# Varying a nanobody against the ATP synthase epsilon chain

The target was the ATP synthase epsilon chain of an Elusimicrobiota bacterium.

Target sequence: MNKLLLTILTPNRVLVENLEVESITIPAWDGEMCVLPGHIPYMAQLREGILKYKNGTDEEYISIFWGFFEVYKNKVTILAEDANTPKEIDEEKTRQEYQRAKDALISGGKKESMDELEAQMKKMMINLKLMNIRPKKKNN

Starting nanobody, numbered sequentially along the chain: QVQLQESGGGLVQAGGSLRLSCAASGNTSSIFLTGWYRQAPGKEREFVAGITEHGTNYADSVKGRFTISRDNAKNTVYLQMNSLKPEDTAVYYCAALLYLRVRLYWGQGTQVTVSS

In silico complex, binder last:
Amino acid sequence: MNKLLLTILTPNRVLVENLEVESITIPAWDGEMCVLPGHIPYMAQLREGILKYKNGTDEEYISIFWGFFEVYKNKVTILAEDANTPKEIDEEKTRQEYQRAKDALISGGKKESMDELEAQMKKMMINLKLMNIRPKKKNN
Amino acid sequence: QVQLQESGGGLVQAGGSLRLSCAASGNTSSIFLTGWYRQAPGKEREFVAGITEHGTNYADSVKGRFTISRDNAKNTVYLQMNSLKPEDTAVYYCAALLYLRVRLYWGQGTQVTVSS
């Protein structure tokens, strides 16, 4: 059977390029969806959340904040505003920064700084979720 | 980089139609997706419709009523809005997402007001 070719781009880097995978689970706007080889042409905005892809024994999870994807002739192209792998996340530091941001939000301040703080907290929450759903036995 | 210029907004009666245009200039060959978003007062900006080289997609709230199309010769994307409802009232923004630089580029916005 054919495999999918996965490419994930962010403003700062090509996170994944033409990687052969058996399946991709995508947090699409209308809900989580699984893309398999032979999927009809489709494109959609992504919700912030967790993307998973599988190839044999390899199973990888990536946090994304916002993005878009297209599947066409087994090529899946994901354009994400930001994306992180579990290896890139310091869980304890992220929890500490989240709590600090939460405390700052409660204390109040200028509207612009509060909006930025809320956006950062949302991203941190998604990254913490990534650390919870990842198989912890591999410690990656 | 790209610049986007919207036109076609205005006041229209419920049940009526309106056609928005988004003309793109600059490095248009780098565009992966051109789309329309809208923002009603006090609400978040939301996706309405998008078009890539290979297809289109629509928010559920506009499926069957709105049609996105593209004229590559003019570097222009259109949003045909039919059967308009008061809840479609919003500022409509054209947006482009570029391959080489994963970043939304936005137009200035055009007001659409649907009266009952």

All structures and outcomes here were predicted by computer, and none was measured in an assay.

## Trial 1

The starting design was the first template, meaning the best design so far. The change was G to E at position 50, in CDR2, where glycine only grazed the target's M43. With this change, the binder was predicted to hold the target far less firmly. No reliable pose emerged. A long, charged side chain probably found neither room nor a partner beside the nonpolar methionine.

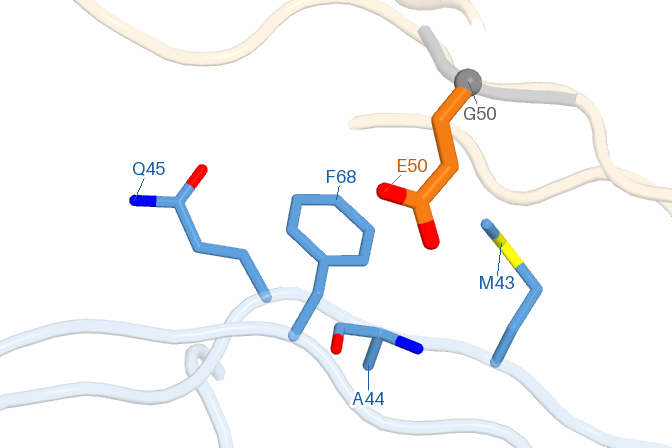
G to E at position 50, overlaid on the template's pose near target M43, A44, Q45 and F68, with the old side chain gray, the new one orange and target residues blue. These views use one predicted model apiece and draw its polar contacts as dashes; the discussion ignores those that don't recur across predictions.

## Trial 2

Next came F to L at position 32, in CDR1, whose ring lay against target E70 and L79. Once this change was made, the modelled interaction was severely undermined. The binder could not be placed with confidence. Leucine is also hydrophobic, so the site may have needed the ring's broad, flat surface.

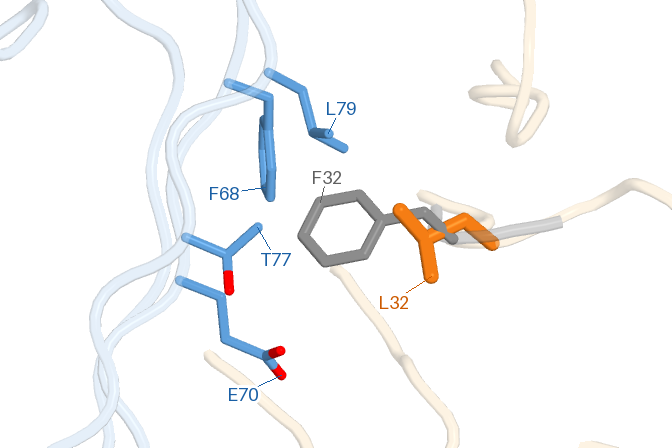
F to L at position 32, with target F68, E70, T77 and L79.

## Trial 3

This trial combined L to I at position 33, in CDR1, with G to D at position 50. The leucine rested on target M43 and F68, while the glycine brushed M43. The predicted binding outcome, relative to the template, was a large loss. The pose was uncertain. An acid at position 50 was suspect after trial 1, but the two changes could not be separated.

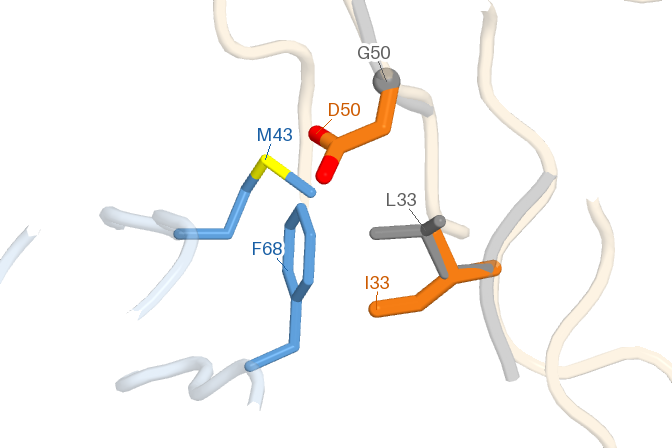
L to I at position 33 and G to D at position 50, overlaid on the template's pose near target M43 and F68.

## Trial 4

The change was N to D at position 57, in CDR2. The asparagine packed against target M43 and hydrogen-bonded to its backbone. The computed result was weaker binding, and the template stayed.

The aspartate touched target M43 and A44 and bonded to the backbone of Q45 instead. Two other hydrogen bonds disappeared, from binder Y37 to target Q45 and from binder H54 to target E70. Unlike an amide, a carboxylate cannot donate a hydrogen bond, and the switch of partner may have shifted the interface.

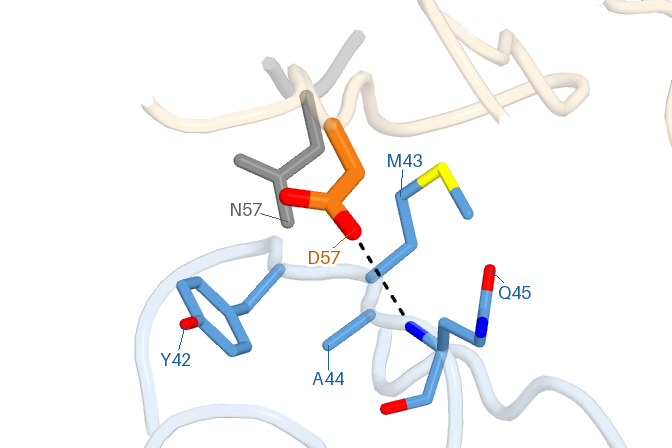
N to D at position 57, with target Y42, M43, A44 and Q45.

## Trial 5

In CDR3, the change was V to F at position 102. The valine nestled among target L9, T10, P11, L79 and A80. The predicted effect was much weaker binding. No dependable structure resulted, suggesting that a ring was too bulky for this largely nonpolar niche.

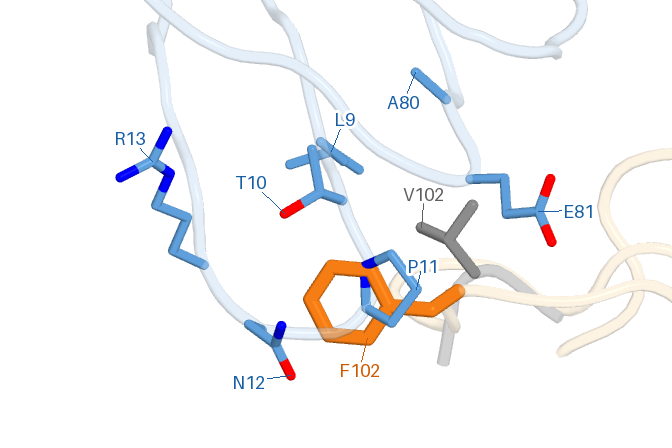
V to F at position 102, overlaid on the template's pose near target L9, T10, P11 and A80.

## Trial 6

This trial made the change N to R at position 57, again replacing the amide bonded to the backbone of target M43. As a result, predicted affinity fell.

The arginine kept that bond, packed against target Y42 and M43, and added a hydrogen bond to Y42. Binder T52 also gained packing against target E70. These contacts did not explain the loss, though immobilizing a long, charged side chain may have carried a cost.

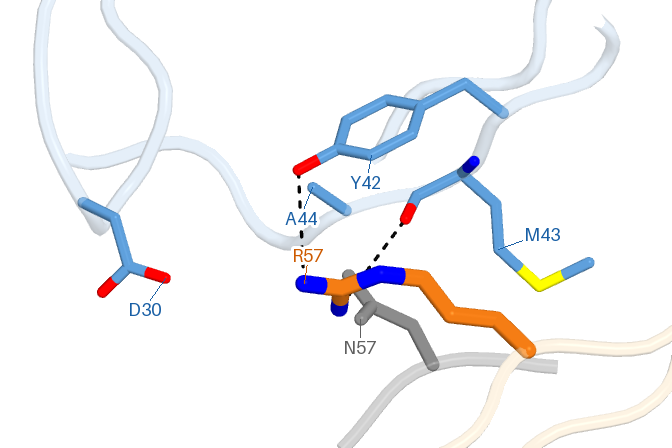
N to R at position 57, with target D30, Y42, M43 and A44.

## Trial 7

Two CDR3 changes came together, L to I at position 97 and L to G at position 104. L97 covered target W66, F68 and L79, and L104 also leaned on W66. With both changes, the modelled binder held the target far less firmly. Its placement was unreliable. Reshaping one leucine and removing the other probably uncovered this hydrophobic patch, although neither change was tested alone.

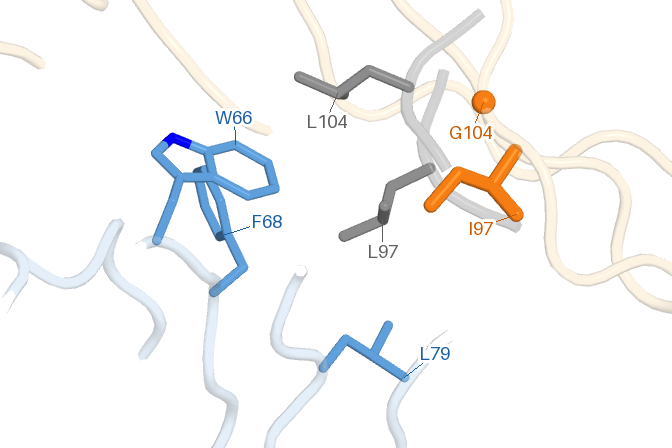
L to I at position 97 and L to G at position 104, overlaid on the template's pose near target W66, F68 and L79.

## Trial 8

In CDR2, G to V at position 50 accompanied T to V at position 52. The glycine skimmed target M43, while the threonine packed against M43 and hydrogen-bonded to target E70. Once both were replaced, the predicted interaction was badly undermined. No convincing pose was found. Valine resembles threonine in shape but lacks its hydroxyl, so a lost bond, crowding at position 50, or both could have been responsible.

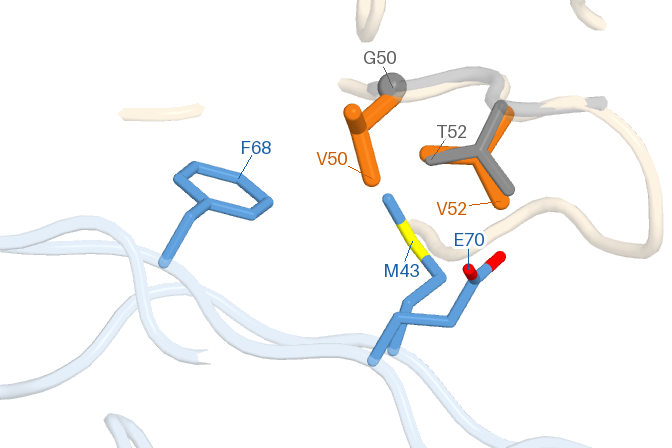
T to V at position 52 and G to V at position 50, overlaid on the template's pose near target M43, F68 and E70.

## Trial 9

The change was V to Y at position 102, in the niche lined by target L9, T10, P11, L79 and A80. Against the template, the computed binding outcome was a large loss. The pose was again doubtful. Tyrosine and phenylalanine fared alike, pointing to a size limit that a hydroxyl could not offset.

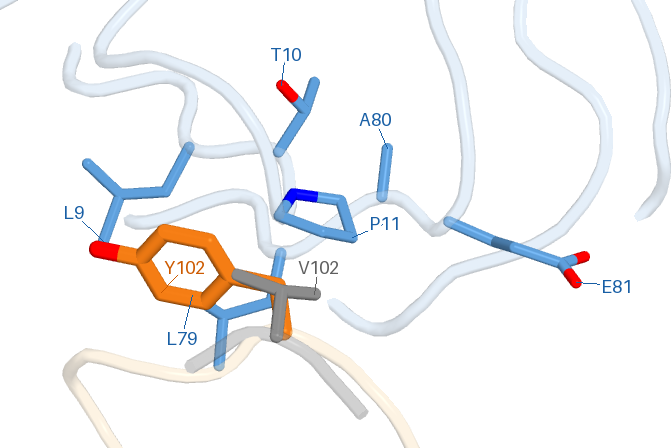
V to Y at position 102, overlaid on the template's pose near target L9, T10, P11, L79 and A80.

## Trial 10

Next was H to R at position 54, in CDR2. The histidine hydrogen-bonded to target E70 and lay against both E70 and Y72. Much weaker binding was computed for this change, without a trustworthy pose. Arginine can pair with glutamate, but the compact ring's geometry apparently mattered more than opposite charge.

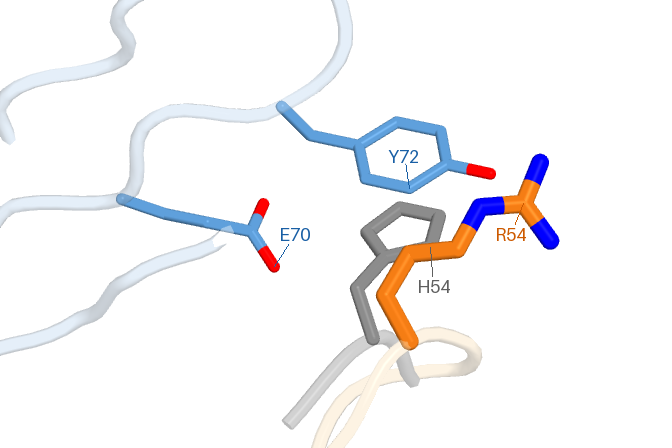
H to R at position 54, with target E70 and Y72.

## Trial 11

The change was G to H at position 55, where the CDR2 glycine made only glancing contact with target M43 and E70. The predicted effect was weaker binding. With no secure pose, the cause was uncertain, but the ring may have been too large for the gap.

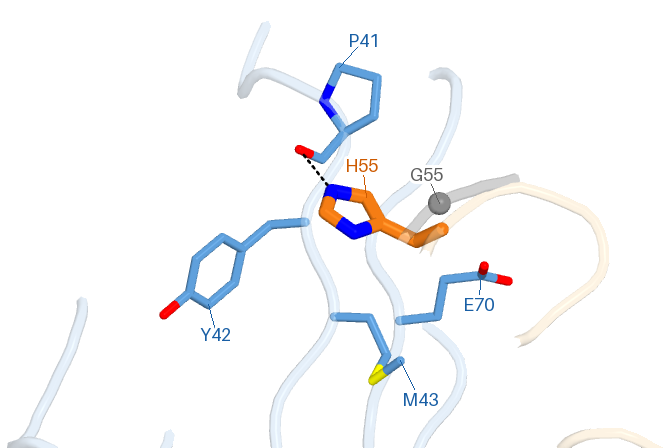
G to H at position 55, with target P41, Y42, M43 and E70.

## Trial 12

This trial paired T to N at position 52 with L to Y at position 97. T52 touched target M43 and bonded to E70, while L97 sat on target W66, F68 and L79. As a result of the pair, predicted affinity dropped sharply. The complex could not be modelled confidently. Either a displaced hydrogen bond or an oversized ring could have spoiled the fit. The starting design remained the template.

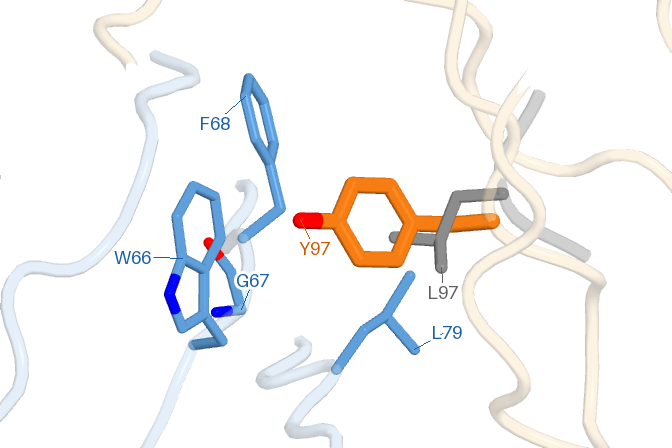
L to Y at position 97, with target W66, G67, F68 and L79.

## Trial 13

Two CDR1 changes were made, T to I at position 28 and L to V at position 33. T28 had no stable target contact, whereas L33 rested on target M43 and F68. With these changes, the binder was predicted to hold the target more firmly, and both entered the template.

I28 still lacked a stable contact, and V33 kept both of leucine's partners. Binder F32 now also reached target F68 and F69, and binder T52 packed against target E70. The shorter valine may have let the surfaces settle closer, but an indirect contribution from I28 could not be excluded.

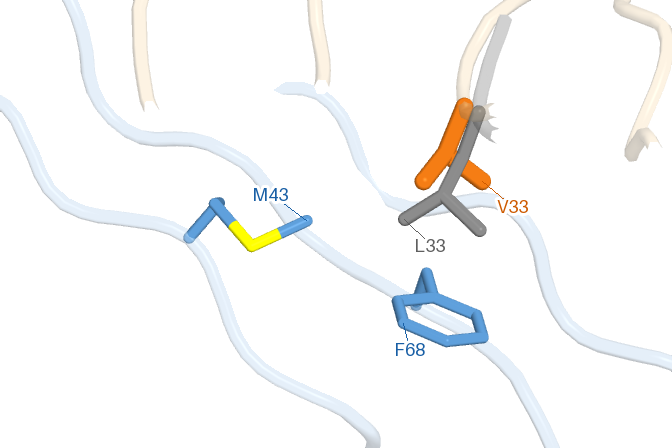
L to V at position 33, with target M43 and F68.

## Trial 14

The change was R to P at position 101, in CDR3, where arginine only brushed target P11. Once it was made, the modelled interaction was strengthened, and the proline was carried forward.

Contact with target P11 stayed marginal and did not explain the gain. Proline restricts the backbone, so it may have steadied the loop that presented binder V102.

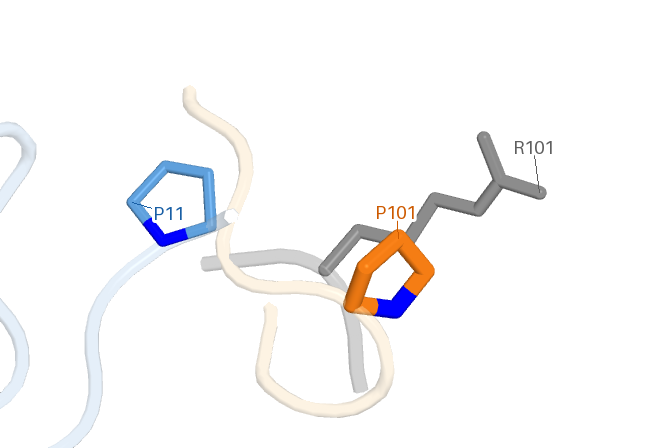
R to P at position 101, with target P11.

## Trial 15

The following change was P to L at position 101, replacing the proline that grazed target P11. Compared with the template, the predicted binding outcome was a loss, so proline stayed. Leucine made the same faint contact. Since it too was uncharged, proline's advantage more plausibly came from rigidity than from merely removing arginine's charge.

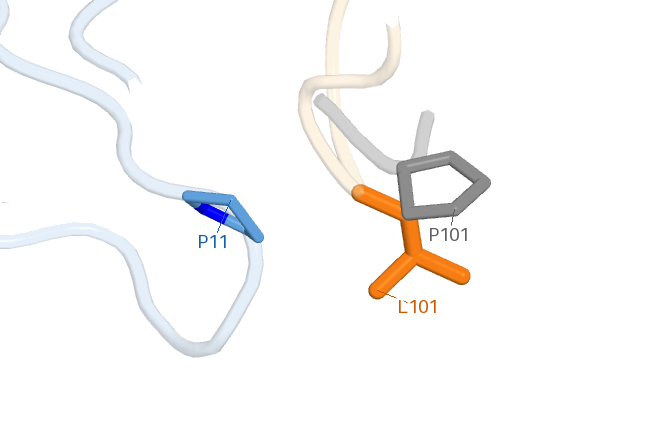
P to L at position 101, with target P11.

## Trial 16

The change was G to A at position 55, where glycine lightly touched target M43 and E70. The computed result was tighter binding, and the change was kept.

The alanine packed against target Y42 and M43, and the backbone of binder H54 gained a hydrogen bond to target E70. A methyl group apparently filled a gap too small for the histidine of trial 11.

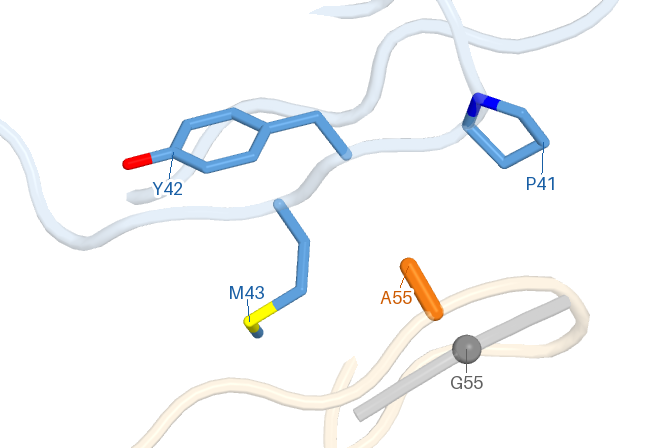
G to A at position 55, with target P41, Y42 and M43.

## What the predictions favored

The best design carried I28, V33, A55 and P101. It was predicted to bind far better than the starting design, with a confidently modelled interface.

Final sequence: QVQLQESGGGLVQAGGSLRLSCAASGNISSIFVTGWYRQAPGKEREFVAGITEHATNYADSVKGRFTISRDNAKNTVYLQMNSLKPEDTAVYYCAALLYLPVRLYWGQGTQVTVSS

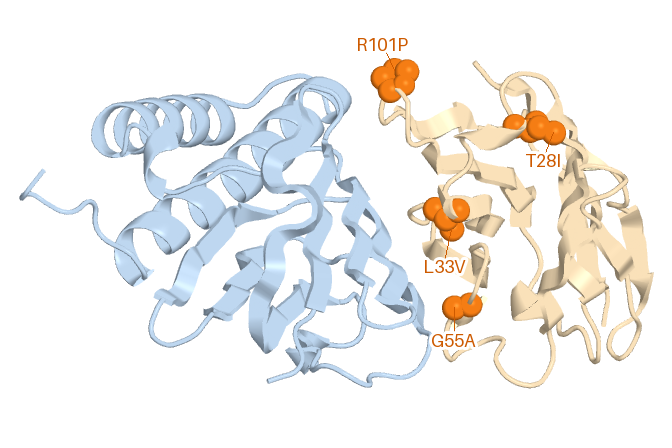
The final complex, with the target pale blue, the binder pale orange and side chains that differ from the start as orange spheres.

The predictions favored closely fitted hydrophobic side chains over the target's strand residues M43, F68 and L79 and its loop residue W66. The binder supplied an aromatic ring at position 32, valine at 33, F47, and leucines at 97 and 104, although positions 33, 97 and 104 were varied only in pairs and F47 never. A compact valine at 102 suited the niche by target L9 and P11, with proline preferred beside it.

Polar contacts were best left as they began, with binder T52 and H54 bonding to target E70, binder N57 to the backbone of target M43, and binder Y37 to target Q45. Near target M43, the models favored very small residues, glycine at binder position 50 and alanine at 55. They argued against larger side chains at those two positions, aromatic rings at 102, arginine at 54, and either aspartate or arginine at 57.